# Reviewing a minibinder for an ImmA/IrrE family metallo-endopeptidase

A phenylalanine on one strand marks the binding site of this target, an ImmA/IrrE family metallo-endopeptidase from Bacillaceae. Neighbouring strands and loops surround it with a mix of nonpolar, polar and charged side chains. The binder is an 89-residue minibinder with three helices. Nothing here is measured: all structures and outcomes are predicted.

Target sequence: MDIKKKVDQLVRTHNTNNPYVIAEAMGIVVRHVPLGNILGFHTRQCRVSLIHVNESLSTEQQIFTCSHEMGHAILHPEVSTPFLKSSTYFSNEKIEKEANEFAIELLLSKEVVNPITVQDAIESYRIPKQLLYKKIYP

Starting binder: MEGLSEEELRRKVYELYKEYFRLYELVISGEATDEDLEEFFRLDAELRKFFKGDEDPDYPDNKLIYRIEKAELARALREFREERRRRGQ

Predicted complex (target, then binder):
Amino acid sequence: MDIKKKVDQLVRTHNTNNPYVIAEAMGIVVRHVPLGNILGFHTRQCRVSLIHVNESLSTEQQIFTCSHEMGHAILHPEVSTPFLKSSTYFSNEKIEKEANEFAIELLLSKEVVNPITVQDAIESYRIPKQLLYKKIYP
Amino acid sequence: MEGLSEEELRRKVYELYKEYFRLYELVISGEATDEDLEEFFRLDAELRKFFKGDEDPDYPDNKLIYRIEKAELARALREFREERRRRGQ
């Protein structure tokens, strides 16, 4: 799957890389709630996608988490897994790497005039630097 | 789903949503244990099996499954809220 192509289409369609604006436009409900040790998760209730973001995170971490969960909502509609800082009982590493790639491509998109930058939040989640370096230093 | 009657499907969806909603409230309040989290995501994955082809609302099995899901989710939510009121919450 070409994740960058999917993201570029979203950014062009909505004229923004802001995941909250895109979610609203797509009818995805975003909630900020106390989630303890998990960063966020995506679920569905009666065919409405809901993204939940841990309210205790910094603004930058919340933006990245929302983008990560949007990746799941769009790329993996049949998969159910929480977003954690460390390894999980959910061993589908490919699915989580794809959600991270979605988030990175969205937040560092060159398709908009005023992109959102969350580099500090990305580093806090220990995202592979290879993904960042390709996007920042082409 | 080829192996389930409509009545069996309704009961399965209802039982899944009944427990799903109980756990969902624990998760979004920050009160879920690790065991609660594991069970919630297992139930969430089970419920997603009923949404195969859900990008196309005109898909024949999708319309039946959607009506069942909507009805059984609504019933489970009502019963959960009534139980909470009886406990004085």
């Amino acid at each position: 799957m070409d994740i960058k192509k999917k993201v570029d289409q979203l950014v062009r369609t909505h004229n923004t890389n802001n995941p909250y604006v895109i979610a609203e436009a797509m009818g995805i409900v975003v909630r900020h709630v106390p989630l303890g040790n998990i960063l966020g998760f995506h679920t569905r209730q009666c065919r409405v996608s809901l993204i939940h973001v841990n309210e205790s995170l910094s603004t930058e971490q919340q933006i990245f988490t929302c983008s990560h969960e949007m990746g799941h909502a769009i790329l993996h509609p049949e998969v159910s897994t929480p977003f954690l800082k460390s390894s999980t009982y959910f061993s589908n590493e490919k699915i989580e790497k794809e959600a991270n790639e979605f988030a990175i491509e969205l937040l560092l998109s060159k398709e908009v005039v005023n992109p959102i930058t969350v580099q500090d939040a990305i580093e806090s989640y220990r995202i592979p630097k290879q993904l960042l370096y390709k996007k920042i230093y082409p | 789903m080829e192996g389930l009657s409509e009545e069996e499907l309704r009961r399965k969806v209802y039982e899944l949503y009944k427990e799903y909603f109980r756990l969902y409230e624990l998760v979004i309040s920050g009160e879920a244990t690790d065991e609660d989290l594991e069970e919630f995501f297992r139930l969430d994955a089970e419920l997603r099996k009923f949404f195969k082809g859900d990008e196309d609302p005109d898909y024949p099995d999708n319309k039946l499954i959607y009506r069942i899901e909507k009805a059984e989710l609504a019933r489970a939510l009502r019963e959960f809220r009534e139980e909470r009121r009886r406990r004085g919450q």

Each variant changes the binder and is compared with the parent sequence, meaning the best design up to that point.

## 1. Valine 27 to lysine

Changing valine 27 to lysine leaves the predicted hold on the target far looser. In the parent sequence, Val27 on helix 1 packs against the target's Phe41. The variant has no reliably modelled pose, so its contacts are unknown. A long, charged side chain is probably a poor substitute for a compact nonpolar one against an aromatic ring. Val27 stays.

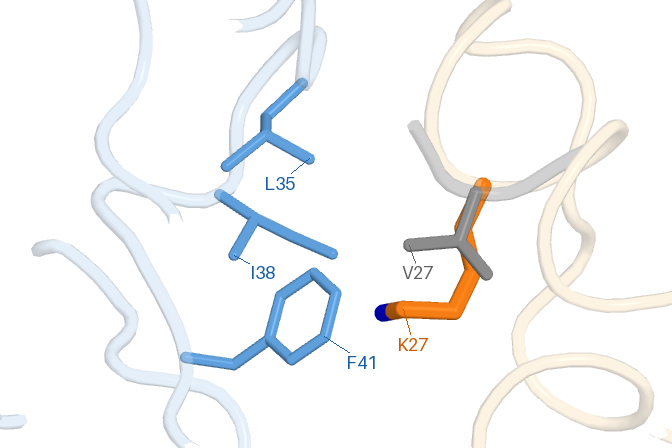
Valine 27 to lysine near the target's Leu35, Ile38 and Phe41, with the old side chain gray, the new one orange and target residues blue. Here and below, any dashes link polar atoms that lie close in one sampled model; only those that persist from model to model count as bonds in the text.

## 2. Isoleucine 28 to leucine, alanine 45 to tyrosine

With isoleucine 28 changed to leucine and alanine 45 to tyrosine, the target is predicted to be engaged less well. Leu28, on helix 1, still rests on the target's Val33, and position 45 on helix 2 makes no lasting contact before or after. However, the backbone hydrogen bond between the binder's Gly30 and the target's Pro34 disappears. Different branching at 28 may disturb the nearby loop, though the bulky tyrosine could also be responsible. Neither change is kept.

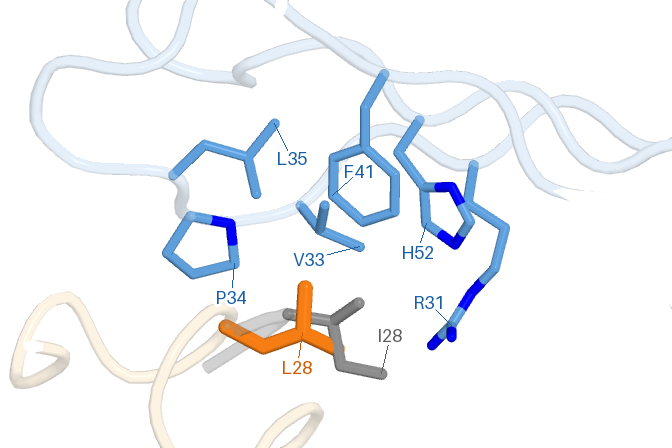
Isoleucine 28 to leucine, with the target's Val33, Pro34, Leu35 and Phe41.

## 3. Tyrosine 24 to threonine

If tyrosine 24 becomes threonine, the computed verdict for binding is severe impairment. Tyr24, on helix 1, hydrogen-bonds to the target's Arg31 and His52 and also packs on His52. The variant cannot be placed with confidence. Threonine has a hydroxyl too, but it lacks the ring and is probably too short to reach those partners. Tyr24 stays.

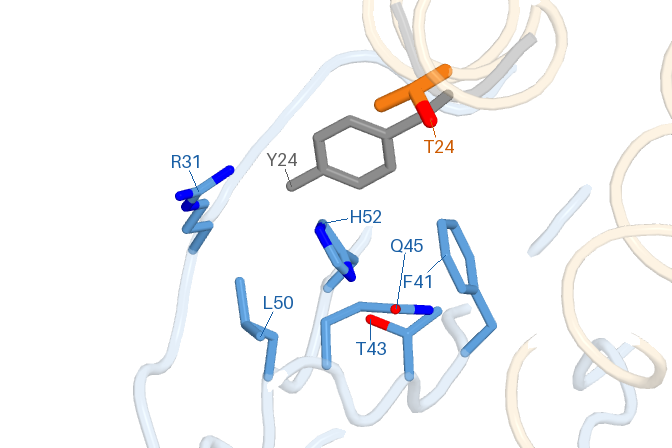
Tyrosine 24 to threonine, with the target's Arg31, Phe41, Gln45 and His52.

## 4. Tyrosine 20 to phenylalanine, aspartate 54 to asparagine

Changing tyrosine 20 to phenylalanine and aspartate 54 to asparagine seems to diminish predicted affinity. Tyr20, on helix 1, packs on and hydrogen-bonds to the target's Gln45, while Asp54, in a loop, lies against the target's Arg47. The variant binds in a different pose, where neither replacement keeps a steady contact. Losing the hydroxyl or the negative charge could each matter, and this pair cannot separate them. Both changes are dropped.

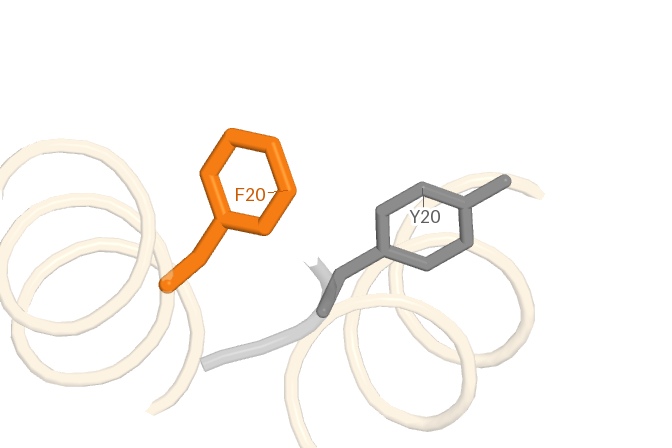
Tyrosine 20 to phenylalanine, with the old binder laid onto the new pose and no target residue close enough to draw.

## 5. Tyrosine 20 to methionine

Changing tyrosine 20 to methionine leaves the modelled grip much weaker. Met20 only grazes the target's Gln45, and the hydrogen bond is gone. The pose shifts, and the binder's Arg48 gives up a hydrogen bond to the target's His42 while gaining one to the Glu78 backbone. A flexible, nonpolar chain appears to suit this polar patch poorly. Tyr20 stays.

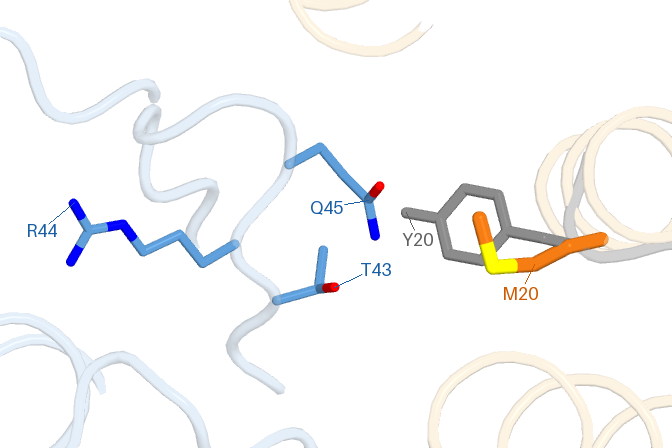
Tyrosine 20 to methionine, beside the target's Thr43, Arg44 and Gln45.

## 6. Phenylalanine 41 to valine, arginine 48 to isoleucine

With phenylalanine 41 changed to valine and arginine 48 to isoleucine, predicted engagement is far worse. Both sit on helix 2. The binder's Phe41 covers the target's own Phe41 along with Ser80, Thr81 and Pro82. Arg48 hydrogen-bonds to the target backbone at His42, Pro77 and Val79, and packs on Thr43 and Glu78.

No trustworthy pose emerges for the variant. Valine offers much less surface, and isoleucine's side chain cannot hydrogen-bond, so either could be at fault. Neither is kept.

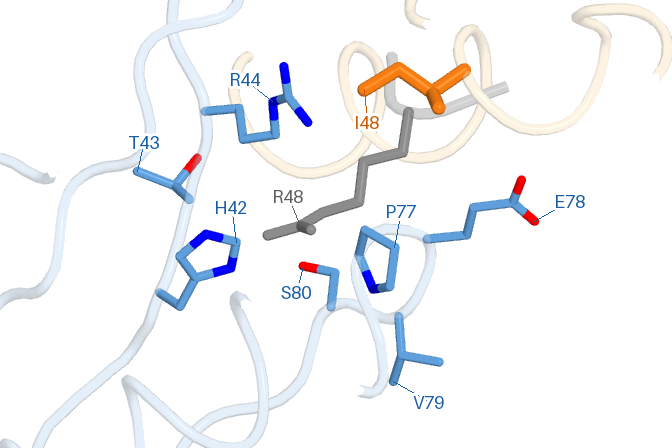
Arginine 48 to isoleucine, with the variant laid onto the earlier pose near the target's His42, Thr43, Pro77, Glu78 and Val79.

## 7. Tyrosine 20 to lysine, phenylalanine 40 to tyrosine

If tyrosine 20 becomes lysine and phenylalanine 40 becomes tyrosine, the predicted verdict is little change. Lys20 merely brushes the target's Thr43 and Gln45, while Tyr40, on helix 2, preserves the packing on the target's Phe41. The pose shifts, and the binder's Arg48 loses contacts with His42, Pro77 and Glu78.

The contacts do not explain why this is tolerated when methionine at 20 is not. Lysine's polar tip may suit the patch better, or Tyr40 may compensate. The parent sequence stands.

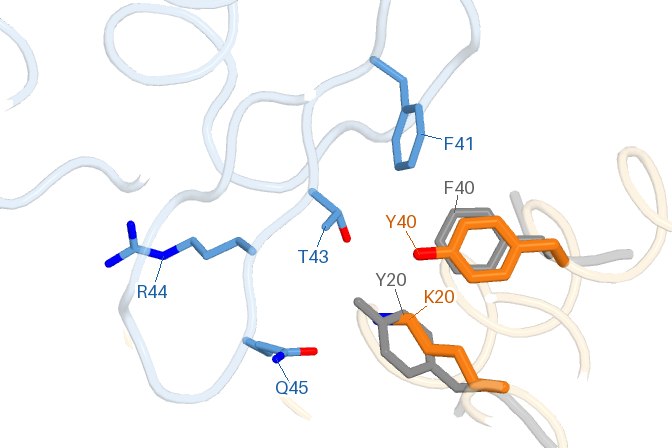
Tyrosine 20 to lysine and phenylalanine 40 to tyrosine, with the target's Phe41, Thr43, Arg44 and Gln45.

## 8. Arginine 67 to glutamate, arginine 84 to lysine

Changing arginine 67 to glutamate and arginine 84 to lysine seems to enhance computed affinity. Neither helix 3 position has a steady target contact before or after, so direct interactions offer no explanation. A more negative binder might suit a site containing Arg31, Arg44 and Arg47, or the helix itself may benefit. The credit belongs to the pair, and both changes enter the parent sequence.

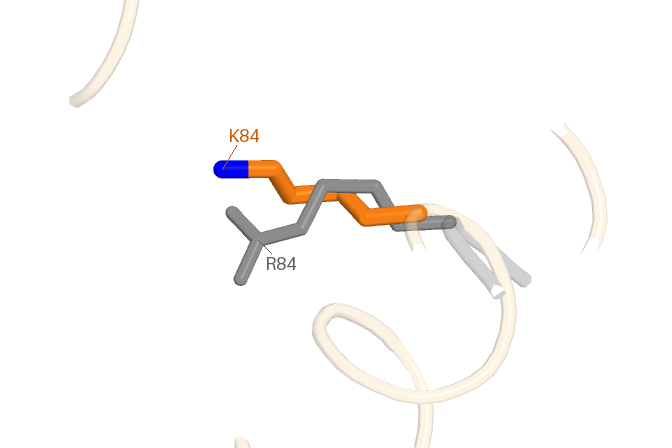
Arginine 84 to lysine, with no target residue near enough to draw.

## 9. Isoleucine 28 to phenylalanine, leucine 73 to phenylalanine

Changing both isoleucine 28 and leucine 73 to phenylalanine leaves the predicted hold far looser. Phe28 reaches beyond the target's Val33 to Leu35 and His52. Phe73, on helix 3, adds Cys46 to the existing contact with Gln45, and the binder's Tyr17 gains a hydrogen bond to Gln45.

Against this, the Gly30 backbone bond to the target's Pro34 breaks, and the binder's Asp44 and Arg48 stop packing on Ser80 and Val79, respectively. The larger rings may prop the interface apart. Both variants that replace Ile28 lose the Gly30 bond, although neither isolates that change. The pair is discarded.

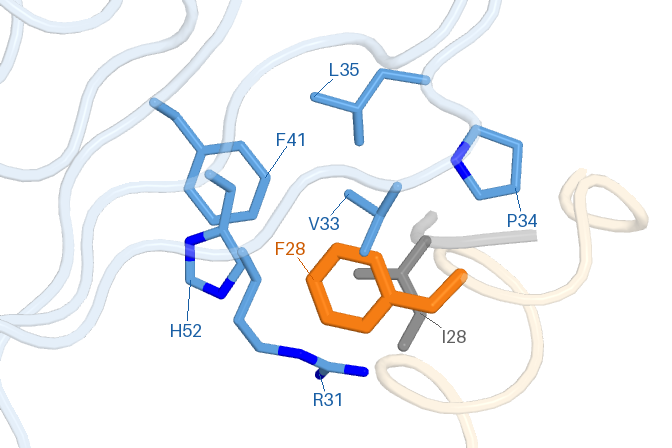
Isoleucine 28 to phenylalanine, among the target's Val33, Pro34, Leu35 and His52.

## 10. Glutamate 25 to methionine

With glutamate 25 changed to methionine, the target is predicted to be engaged better. Neither side chain makes a steady target contact, but the neighbours on helix 1 rearrange. The binder's Phe21 now packs on Gln45, and Tyr24 adds packing on Phe41 and Gln45. Meanwhile, the binder's Tyr17 leaves Gln45, and Arg48 loses its contacts with Thr43 and the Pro77 backbone.

The benefit is probably indirect, perhaps through better seating of helix 1. Met25 joins the parent sequence.

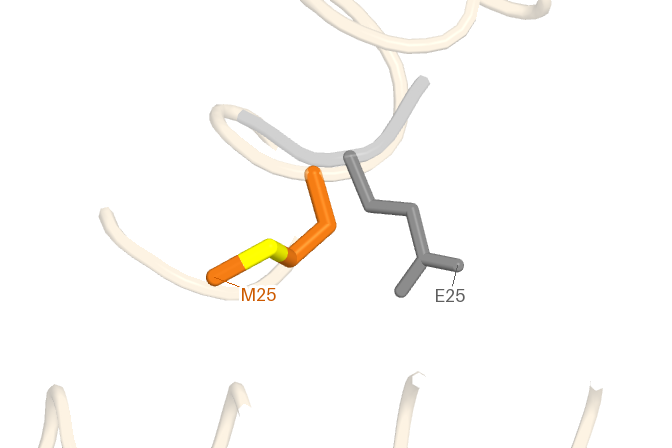
Glutamate 25 to methionine, with no target residue within drawing range.

## 11. Tyrosine 24 to phenylalanine, glutamate 55 to glutamine

If tyrosine 24 becomes phenylalanine and glutamate 55 becomes glutamine, the expected verdict for binding is impairment. Phe24 retains the packing on the target's Phe41, Gln45 and His52 but cannot hydrogen-bond to Arg31 or His52. In the loop, Gln55 forfeits a salt bridge to the target's Arg44, while also removing a negative charge near Glu78.

The binder's Ile28 gains packing on His52, and Arg48 loses its bond to the Arg44 backbone. The lost polar interactions plausibly outweigh the gains, though the cost cannot be assigned to one change. Both are dropped.

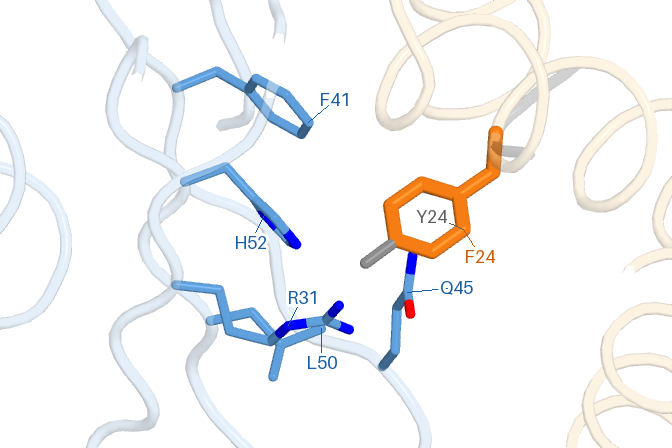
Tyrosine 24 to phenylalanine, with the target's Arg31, Phe41, Gln45 and His52.

## 12. Phenylalanine 51 to tryptophan, leucine 64 to isoleucine

Changing phenylalanine 51 to tryptophan and leucine 64 to isoleucine seems to leave predicted affinity intact. Neither the loop position 51 nor position 64 on helix 3 contacts the target steadily, and both stay hydrophobic. Elsewhere, the binder's Glu55 and Tyr66 gain packing on Arg44 and Cys46, respectively, while Arg48 loses its bond to the Arg44 backbone and Pro57 leaves Arg47. These trades appear to balance, and the parent sequence stands.

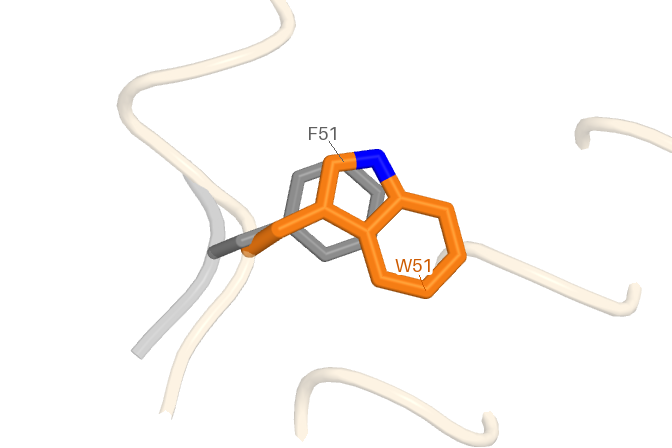
Phenylalanine 51 to tryptophan, with no target residue close enough to show.

## 13. Leucine 64 to isoleucine

Changing leucine 64 to isoleucine on its own leaves the modelled hold about as it was. The position still has no steady target contact, and the binder's Asp54 no longer sits near the like-charged Glu78. Together with the previous variant, this suggests that both 51 and 64 accept conservative replacements. Leu64 stays.

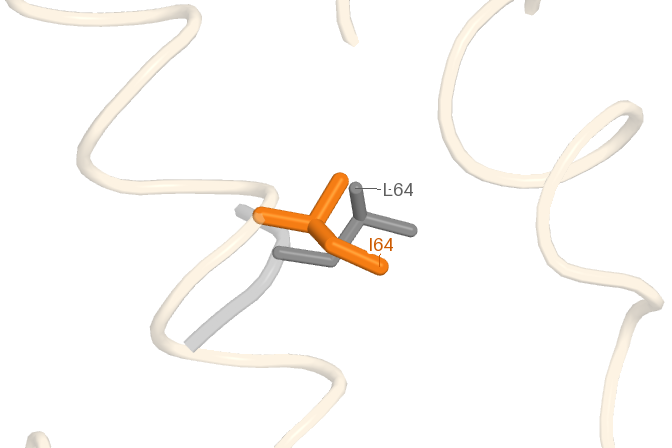
Leucine 64 to isoleucine, with no target residue near enough to appear.

## 14. Arginine 48 to lysine

With arginine 48 changed to lysine, the target is predicted to be engaged about equally well. In the parent sequence, Arg48 now packs on the target's Arg44 and Glu78 and hydrogen-bonds to both backbones. Lys48 keeps only the packing on Glu78, but it avoids the close approach to the positive Arg44, and the binder's Asp54 again moves clear of Glu78. Reduced repulsion may offset the lost bonds, or a long positive side chain may be enough. The change is not adopted.

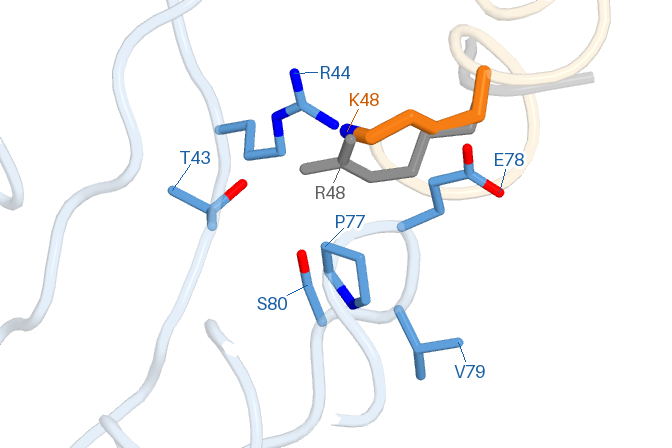
Arginine 48 to lysine, with the target's Thr43, Arg44, Pro77, Glu78 and Ser80.

## 15. Glutamate 69 to arginine

If glutamate 69 becomes arginine, the computed verdict is a large impairment. Glu69, on helix 3, packs on the target's Gln45 and Cys46 and hydrogen-bonds to the Cys46 backbone. Arg69 lets go of Cys46 and bonds to Gln45 instead.

The binder's Asp54 and Glu55 gain hydrogen bonds with Arg47, and Tyr66 packs on Cys46. Helix 1 suffers, however: Tyr20 loses its bond to Thr43, Phe21 leaves Gln45, and Tyr24 leaves Phe41. Arginine probably cannot replace the carboxylate as an acceptor for the backbone, and its length may unsettle helix 1. Glu69 stays.

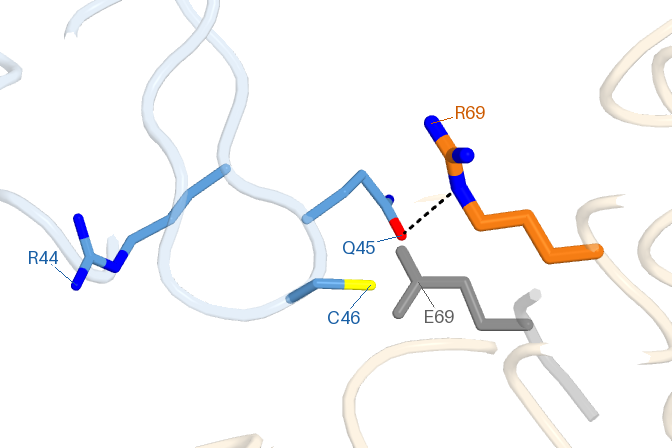
Glutamate 69 to arginine, facing the target's Arg44, Gln45 and Cys46.

## 16. Phenylalanine 21 to leucine

Changing phenylalanine 21 to leucine seems to diminish modelled affinity. The ring on helix 1 packs against the target's Gln45, which leucine hardly reaches. A broad, flat side chain probably covers the glutamine better than a shorter, branched one. Phe21 stays.

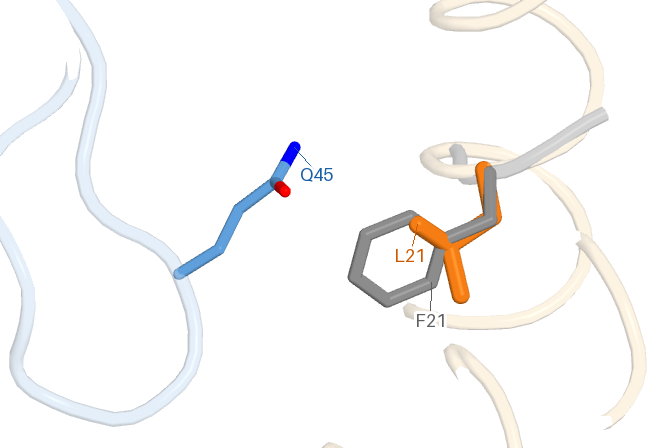
Phenylalanine 21 to leucine, next to the target's Gln45.

## 17. Glutamate 83 to arginine

Changing glutamate 83 to arginine leaves the predicted hold much looser. This helix 3 position has no steady target contact in either design, yet the binder adopts a different pose. Local contacts cannot account for that. The charge reversal may disturb the helix or favor another docking arrangement. Glu83 stays.

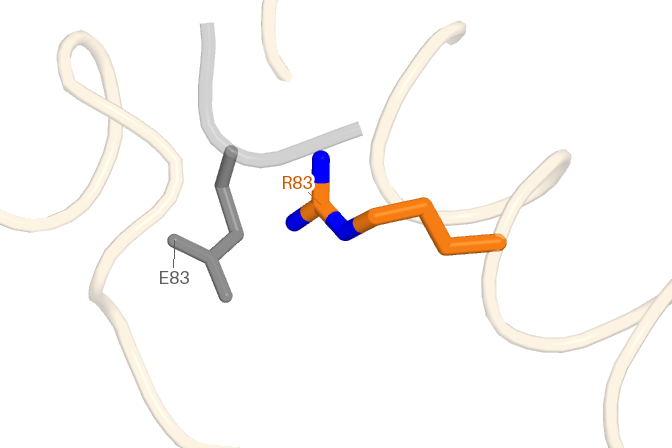
Glutamate 83 to arginine, with the old binder laid onto the new pose and no target residue close enough to draw.

## The resulting design

The best design is variant 10, which carries glutamate 25 to methionine, arginine 67 to glutamate and arginine 84 to lysine. It is predicted to bind far better than the starting design, with a confidently modelled interface, although none of the three changed residues contacts the target steadily.

Final binder: MEGLSEEELRRKVYELYKEYFRLYMLVISGEATDEDLEEFFRLDAELRKFFKGDEDPDYPDNKLIYEIEKAELARALREFREEKRRRGQ

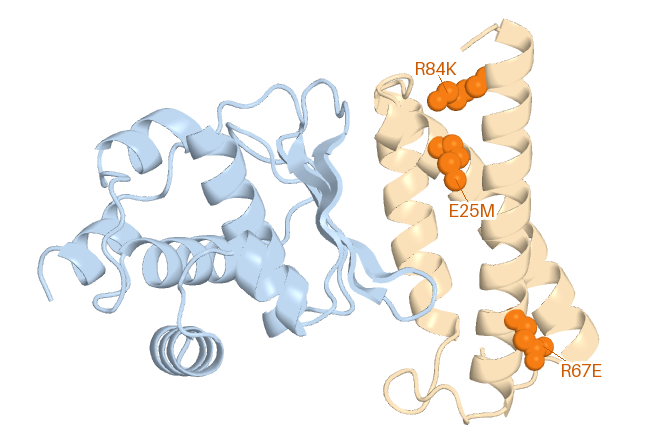
The final complex, with the target pale blue, the binder pale orange and side chains that differ from the start as orange spheres.

## What the target wants from a binder

The predictions favor a nonpolar cover over the target's Phe41, supplied by a compact side chain at binder position 27 and aromatic rings at 24, 40 and 41. Alongside, Leu37 meets the target's Ile38, and Ile28 meets Val33, next to the backbone bond from Gly30 to Pro34. Tyrosine suits position 24 because it both packs and hydrogen-bonds to Arg31 and His52.

Around the target's Gln45 and Cys46, the predictions favor a ring at binder position 21, glutamate at 69 and tyrosine at 20, although lysine at 20 is tolerated alongside Tyr40. Position 48 accepts arginine or lysine against the target's Glu78. The binder's Asp44 bonds to Thr43 and Ser80, Glu55 pairs with Arg44, and Pro57 and Tyr66 rest on Arg47.

They argue against lysine at 27, a short side chain at 24, methionine at 20, leucine at 21 and arginine at 69 or 83. Paired changes also counsel caution about enlarging 28 and 73, shrinking 41 and 48, or removing the tyrosine hydroxyls and loop carboxylates. Extra contacts alone do not ensure better predicted binding, and positions outside the interface deserve attention, since they supply both improvements and one large loss.